Shaping a helical minibinder against a Microviridae nonstructural protein

A surface that mixes oily side chains with charged ones poses a chemical problem: a binder has to cover the nonpolar groups without stripping water from polar groups that it cannot pair. The site considered here, formed by helices, strands and loops of a nonstructural protein from Microviridae sp., was such a surface.

Target sequence: MKLTIFSIYDEKAQAFITPFALPQAGMAMRTFADCCNNPEHAFGKHPHDYTLFQIGEFDDETAAITPTKKPLGNGVEFVALELADKQEQLEMTAALDEQEEKTDDVTGTAFPANA

The starting design was a minibinder of 67 residues: SNEEKKIEEELFRLYIGMFDVIYKKYEAERKFKKGKLSEEEYERLMAEYEEEWKEIMREIAEAEKRQ

Predicted structure:
């Protein structure tokens, strides 16, 4: 299995936190985003201080490592993405409610009465 | 499926716990470097966090086998 190697960069300390390898990159990004959006979590107290990086891949059968250095996003970006998603959901809900309210039957009575 | 969703949510909770351990270890290391922890306290905390890490990794591996 190939695992994705991540690290979190502490912008204030200018240091990478000890790396970790995970089988599901999407789950790691989801988890980081959740931590950044939780004001009680350390990452959520100062999300601008922390940047998630992909720094490689690890094959757990061969021990092969393929290095990379790809920033996936600063914590503020994940906070901003959640706010944008919430705003979009509110707009979609409002649009659905507006569609239901705009059912207009006026056109069905436009027959000329002068025969 | 419902079974796949349950496993994914279990993995998500385990990943949250993993991120908590990652930060706790980092925080202890920084406090130790700043002289805010004795060597004995630092070693005790790091041993505790390493045991938490091992348990979380075991649970993640077990959940992945069920996928």

All structures and binding effects below were predicted computationally, and none is an experimental finding. Each trial made one or more replacements in the working design, meaning the best design up to that point, and was judged against it.

Trial 1 tested E8D/L11V/I22A/E64D, and the predicted verdict was a greatly impaired binder. Binder Ala22 still met target Phe20, but offered less nonpolar surface than isoleucine. Binder Asp64 lost the packing of Glu64 on target Pro23, while positions 8 and 11 had only grazed target Met27 to begin with. All four side chains became shorter, so the loss could not be assigned to any one.

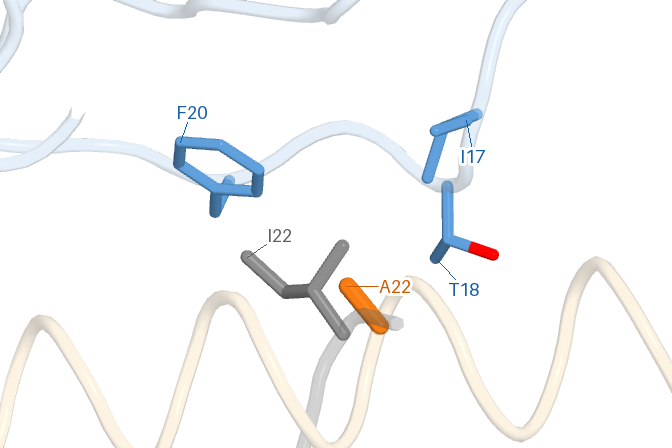
I22A is shown with the old side chain in gray, the new one in orange, and target Ile17, Thr18 and Phe20 in blue. In every panel, a dashed line is a polar contact in that particular model; a bond that most other predictions lack is treated as absent in the text.

In trial 2, F12Y/R30V/R44K/E64K ranked about level with the working design for predicted binding. Binder Phe12 had lain across target Met27, Arg30, Thr31 and Asp34. Tyrosine kept only the first two, but binder Ile16 picked up target Asp34 and Cys35, perhaps compensating. Binder Lys64 just brushed target Pro23, and the other new residues made no stable contact.

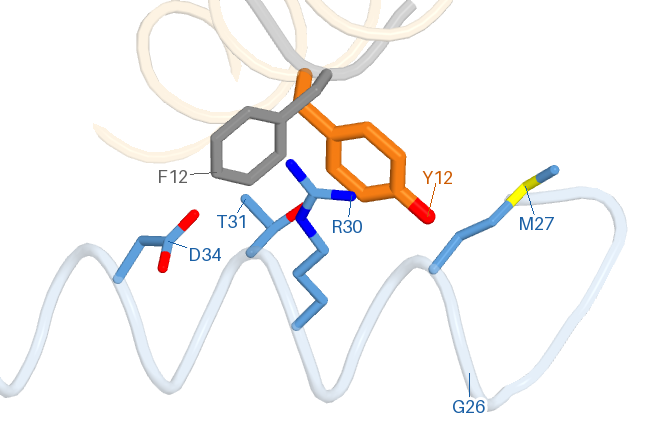
F12Y is shown beside target Met27, Arg30, Thr31 and Asp34.

For E64A, in trial 3, predicted binding was down. Alanine no longer reached target Pro23. Glutamate has two methylene groups beneath its charge that can rest against a proline ring, and losing this small contact probably explained the decline.

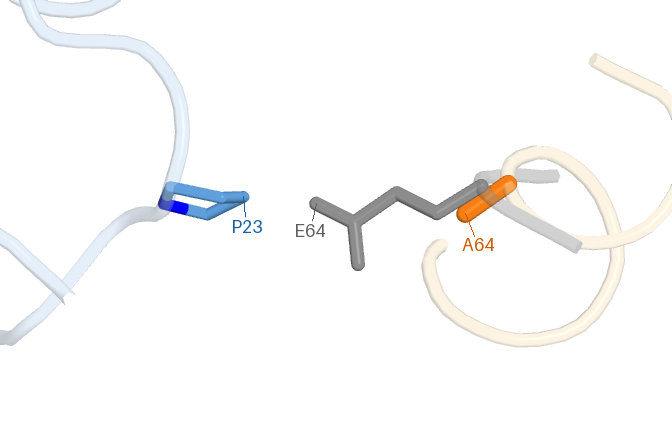
E64A is shown with target Pro23.

Trial 4 introduced E9A/E64P, which was predicted to impair the binder. Binder Glu9 had formed a salt bridge with target Arg30, which alanine could not keep, and binder Pro64 made no lasting contact with target Pro23. Either loss could have mattered, as could the tendency of proline to disrupt a helix.

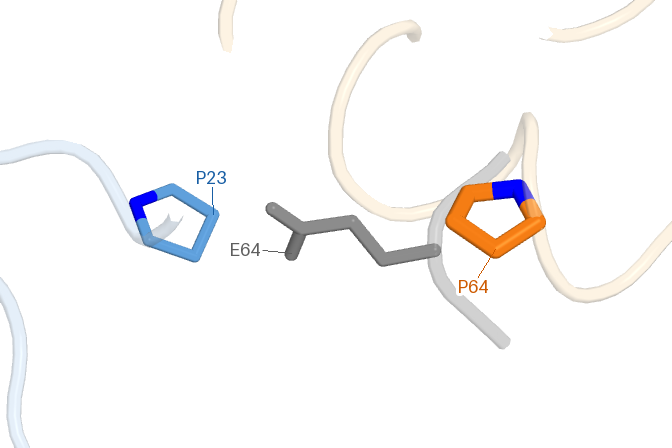
E64P is shown with target Pro23.

Set against the working design, F12M in trial 5 ranked about equally for predicted binding. Of the four target residues that the ring had covered, methionine kept only Met27. Meanwhile binder Glu8 formed a salt bridge with target Arg30, and binder Ile16 and Met18 gained target Cys35 and Phe20, respectively. Neighbouring residues apparently could make up for the ring.

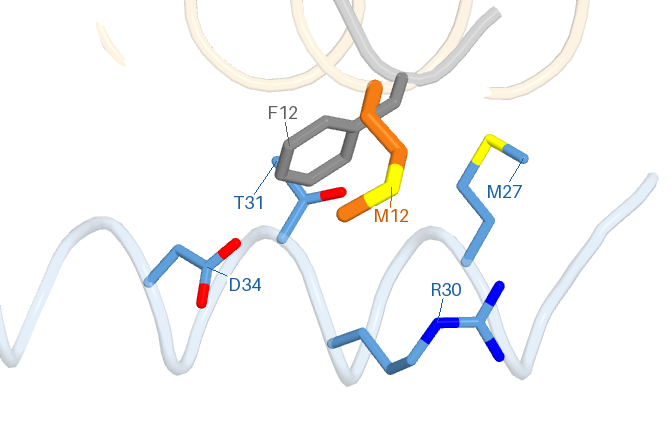
F12M is shown beside target Met27, Arg30, Thr31 and Asp34.

The call for E8K, in trial 6, was weaker predicted binding. Both side chains only skimmed target Met27, so the contacts did not explain the result. One possibility was that the reversed charge sat unfavourably near the positive target Arg30.

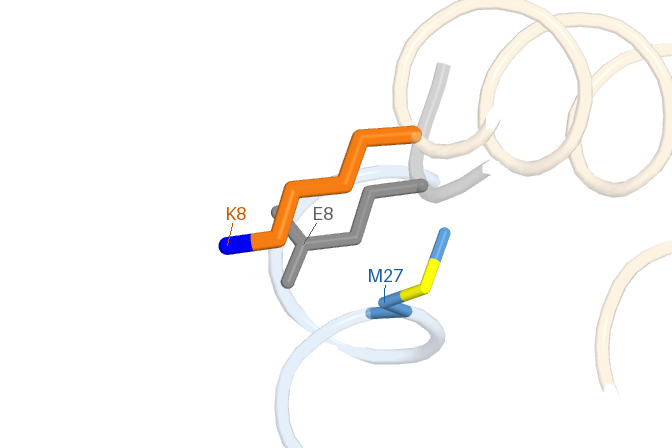
E8K is shown with target Met27.

Trial 7 tested Y23R, and the prediction was a severely impaired binder. Binder Tyr23 had nestled against target Ala42, Phe43 and Tyr50, whereas the variant could not be placed reliably on the target. A flexible, charged arginine was probably a poor substitute for a ring on this largely aromatic patch.

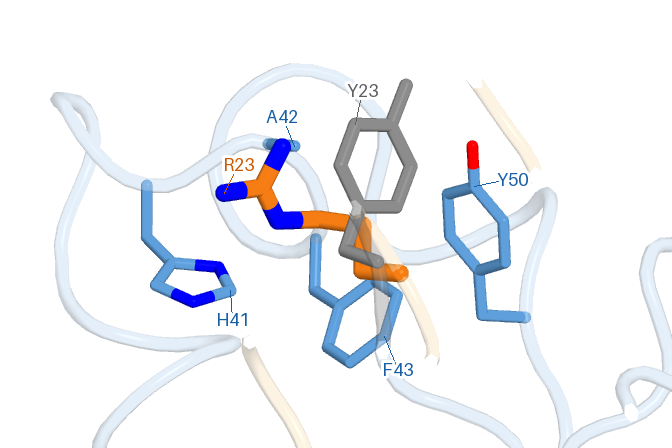
Y23R is overlaid on the earlier design's pose, beside target His41, Ala42, Phe43 and Tyr50.

In trial 8, F12G/I16H ranked alongside the working design for predicted binding. Glycine gave up nearly all contact at binder position 12. Binder His16, however, spread from target Thr31 onto Asp34 and Cys35, binder Met18 and Trp53 met target Phe20, and binder Glu64 hydrogen-bonded to target Gln24. Again, gains elsewhere seemed to offset the missing ring.

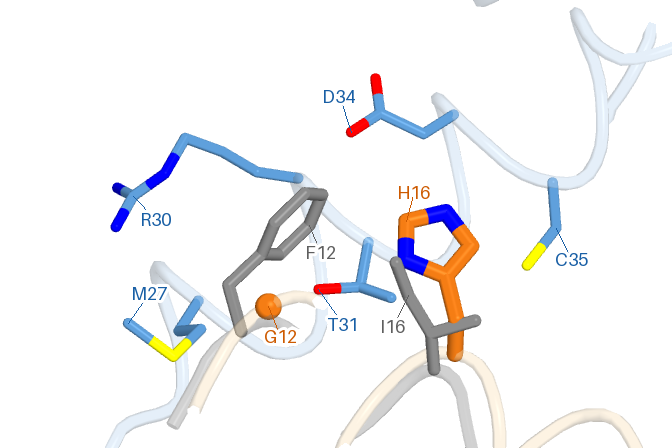
F12G/I16H is shown with target Met27, Arg30, Thr31, Asp34 and Cys35.

For I22L, in trial 9, predicted binding was up. Binder Ile22 had packed against target Phe20, and leucine added target Thr18, while binder Met18 shifted from target Leu22 to Phe20. Leucine is the same size as isoleucine but branches farther from the backbone and favours helices more, either of which may have improved the fit. I22L was carried forward into the working design.

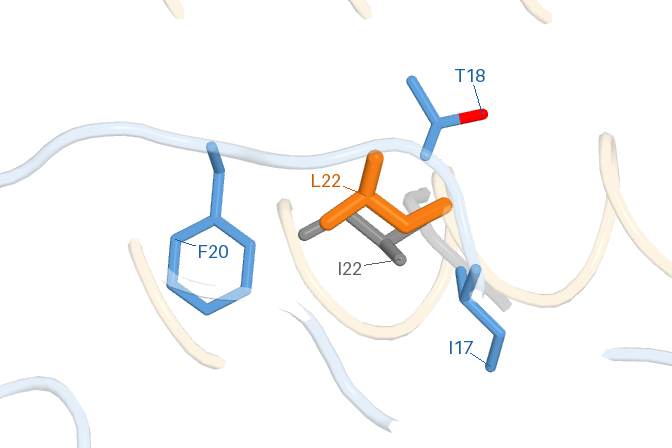
I22L is shown beside target Ile17, Thr18 and Phe20.

Trial 10 combined E9Y/Y15M/M18D/L22Q, and the computed verdict was a much poorer binder. No dependable bound arrangement emerged. The replacements removed the binder charge paired with target Arg30 and the ring lying on target Leu22, Met27 and Thr31, and turned two partners of target Phe20 polar. Several of these changes could have contributed.

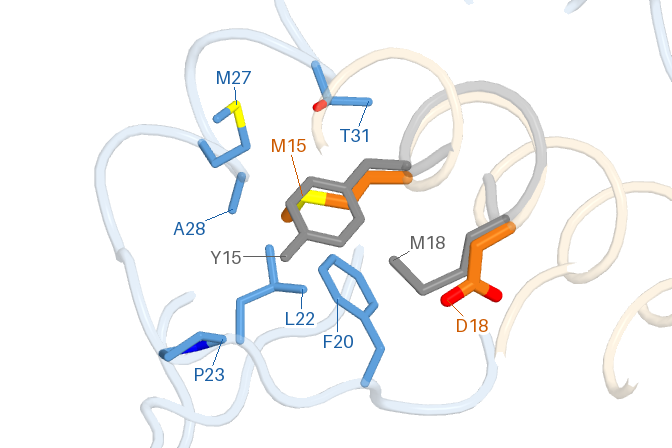
Y15M/M18D is overlaid on the earlier design's pose, near target Phe20, Leu22, Met27 and Thr31.

Compared with the working design, F19H/V21I/K24R/E64D in trial 11 ranked far lower for predicted binding. Its placement on the target was uncertain. Binder Phe19 had sat among target Ile8, Phe20, Thr31, Phe32 and Cys35, while the other three positions had little or no contact. A polar histidine in that hydrophobic pocket was the likeliest cause, although it was not tested alone.

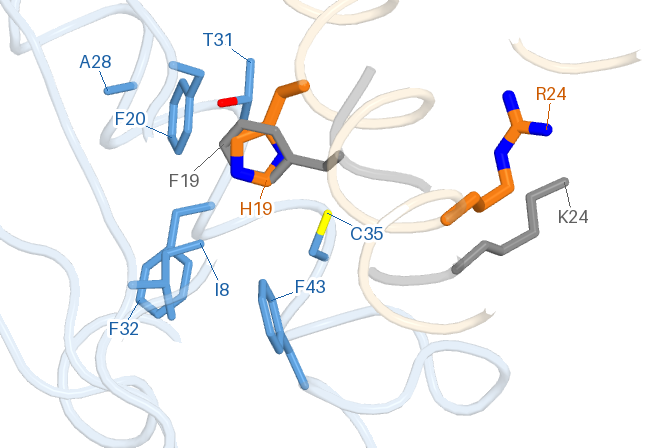
F19H/K24R is shown with target Ile8, Phe20, Thr31, Phe32 and Cys35.

The call for F12Y/L22R/E27V/E64R, in trial 12, was sharply reduced predicted binding. Binder Arg22 still lay on target Thr18 and Phe20, but brought a charge where leucine had been nonpolar. Binder Tyr12 lost target Thr31 and Asp34, binder Arg64 rested on target Pro23, and binder Val27 stayed clear. The salt bridge to target Arg30 passed from binder Glu9 to Glu8. Partly burying Arg22 may have been costly, but its effect was not isolated.

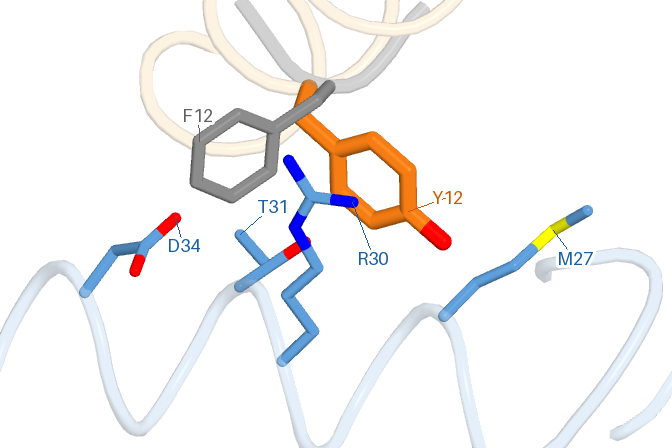
F12Y is shown against target Met27, Arg30, Thr31 and Asp34.

Trial 13 tested I16V/F19I/Y23F/R30L, and the predicted verdict was an improved binder. Binder Val16 settled on target Asp34 and Cys35, where isoleucine had made only glancing contacts. Binder Ile19 stayed in the hydrophobic pocket, exchanging target Phe32 for Phe43, and binder Phe23 kept the partners of tyrosine. Binder Leu30 lightly touched target Asp10 and Ala13, and binder Glu8 gained a salt bridge to target Arg30. The helix may have seated better overall, and all four replacements entered the working design together.

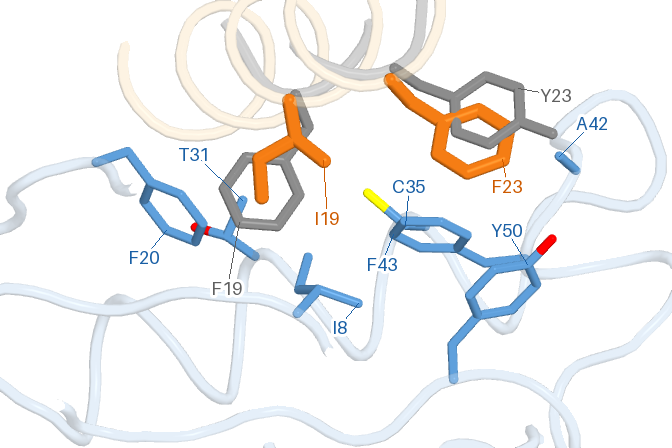
F19I/Y23F is shown among target Ile8, Phe20, Thr31, Cys35, Ala42, Phe43 and Tyr50.

In trial 14, Y15R ranked far below the working design for predicted binding. Arginine kept target Leu22 and Met27 but lost Thr31. Nearby contacts also rearranged, and binder Glu8 lost its salt bridge. This mostly nonpolar patch seemed to suit a flat ring much better than a charged chain, even one that could reach it.

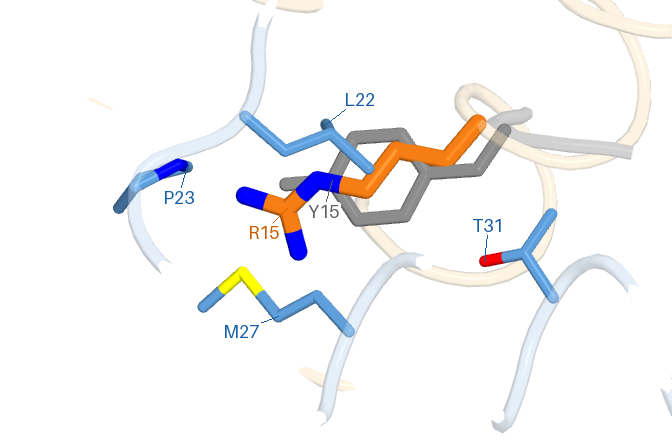
Y15R is shown beside target Leu22, Pro23, Met27 and Thr31.

For F23W/Y26L, in trial 15, predicted binding was steeply down. The complex could not be modelled with confidence. Tryptophan may have been too bulky against target Ala42, Phe43 and Tyr50. Binder Tyr26 had also packed against target Asp10 and Ile17 and donated a hydrogen bond to that aspartate, which a leucine side chain cannot do.

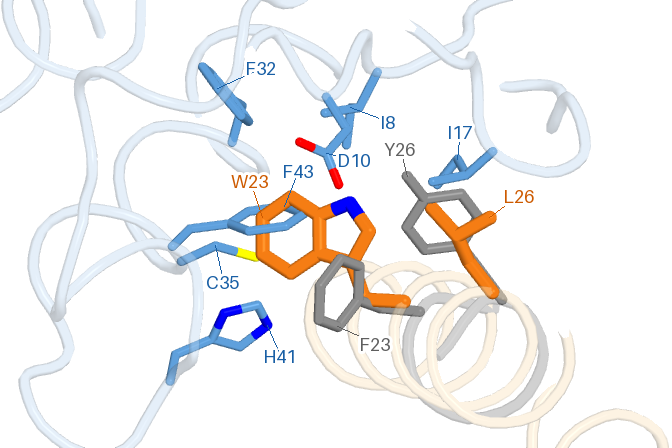
F23W/Y26L is overlaid on the earlier design's pose, near target Asp10, Ile17, His41 and Phe43.

Trial 16 introduced E8D/E9Q/V16K/Y26F, which was predicted to impair the binder greatly. No reliable pose was found. Binder Phe26 lacked the hydroxyl that had bonded to target Asp10, the acidic pair near target Arg30 was altered, and a long, charged lysine replaced the valine on target Asp34 and Cys35. Their separate costs remained unknown.

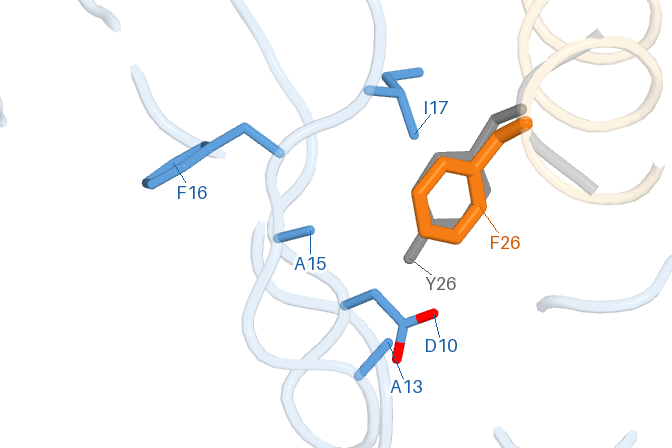
Y26F is overlaid on the earlier design's pose, near target Asp10, Ala13, Ala15 and Ile17.

Against the working design, E8G/F12S/L22F/Y26L in trial 17 ranked much lower for predicted binding. Its binding geometry was unresolved. The replacements removed the groups bonding to target Arg30 and Asp10, took a ring off target Met27, and added bulk beside target Thr18 and Phe20. Each variant lacking a hydrogen-bond donor at binder position 26 had now fared badly, though always in company with other changes.

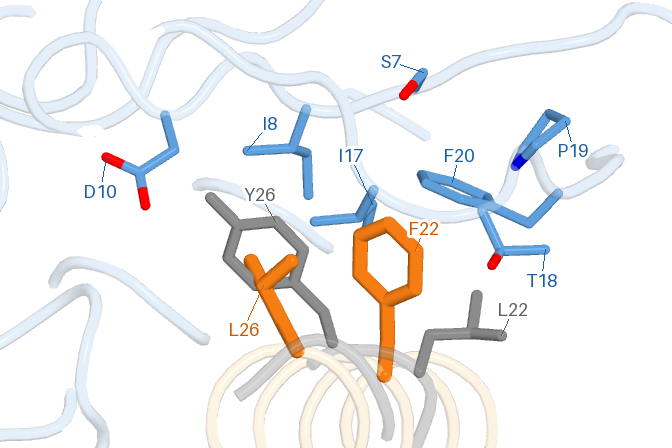
L22F/Y26L is overlaid on the earlier design's pose, near target Asp10, Ile17, Thr18 and Phe20.

The call for I19V/Y26H, in trial 18, was stronger predicted binding. Binder Val19 kept target Phe20, Cys35 and Phe43 while releasing Ile8 and Thr31. Binder His26 preserved the hydrogen bond to target Asp10 and the packing on Asp10 and Ile17, and binder Leu30 now rested on target Ala13. Smaller side chains may have let the helix sit closer, but neither could be credited alone. Both replacements joined the working design.

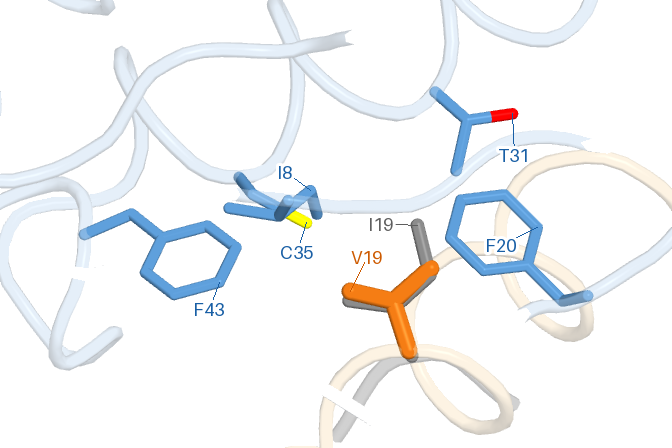
I19V is shown among target Ile8, Phe20, Thr31, Cys35 and Phe43.

Trial 19 tested F23Y, and the prediction was an essentially equivalent binder. Tyrosine kept the contacts with target Ala42, Phe43 and Tyr50 and added a hydrogen bond to Tyr50. That bond may only have repaid the cost of taking the hydroxyl out of water. The working design retained Phe23.

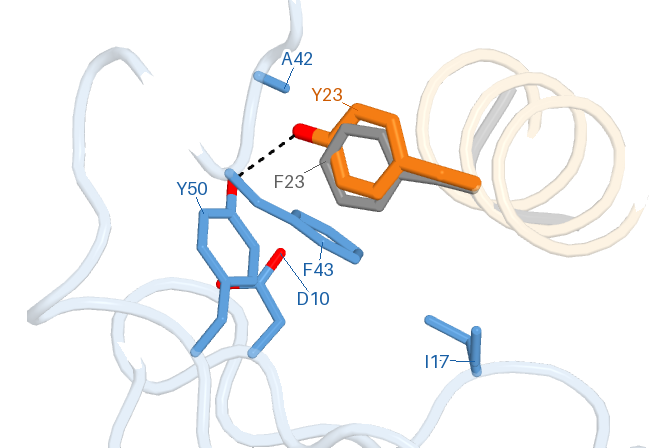
F23Y is shown beside target Ala42, Phe43 and Tyr50.

The best design overall came from trial 18. It carried I16V/F19V/I22L/Y23F/Y26H/R30L relative to the start, ranked far above it for predicted binding, and had a confidently modelled interface.

Final sequence: SNEEKKIEEELFRLYVGMVDVLFKKHEAELKFKKGKLSEEEYERLMAEYEEEWKEIMREIAEAEKRQ

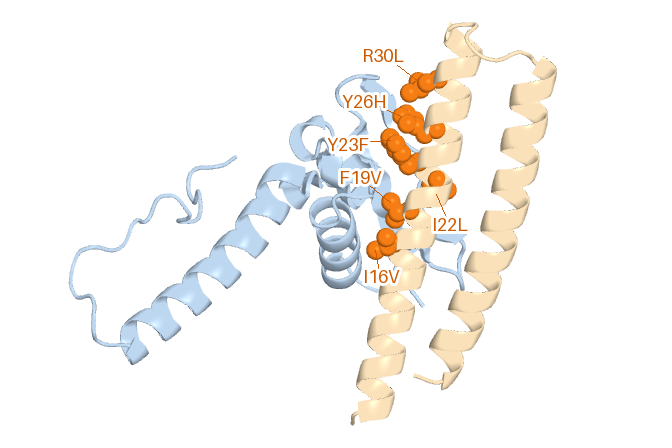
The final complex is shown with the target in pale blue, the binder in pale orange, and the side chains that differ from the start as orange spheres.

The predictions favoured an interface carried by one face of the binder's first helix. Its centre had compact nonpolar side chains at positions 16 and 19, near target Cys35, and leucine at 22, against target Phe20. Rings flanked these: tyrosine at binder position 15, on target Leu22, Met27 and Thr31, and phenylalanine or tyrosine at 23, on target Ala42, Phe43 and Tyr50. At the edges, the favoured designs offered target Asp10 a hydrogen-bonding ring from position 26, target Ala13 a leucine from position 30, and target Arg30 a glutamate from position 8 or 9. Binder position 12 was tolerant, at least in the starting design.

The clearest things to avoid in the binder, according to the predictions, were arginine at 15 or 23, lysine at 8 and, in the starting design, alanine at 64. Less directly, the combined replacements argued against polar or charged residues at 19 and 22, and against leaving target Asp10 without its hydrogen-bond partner.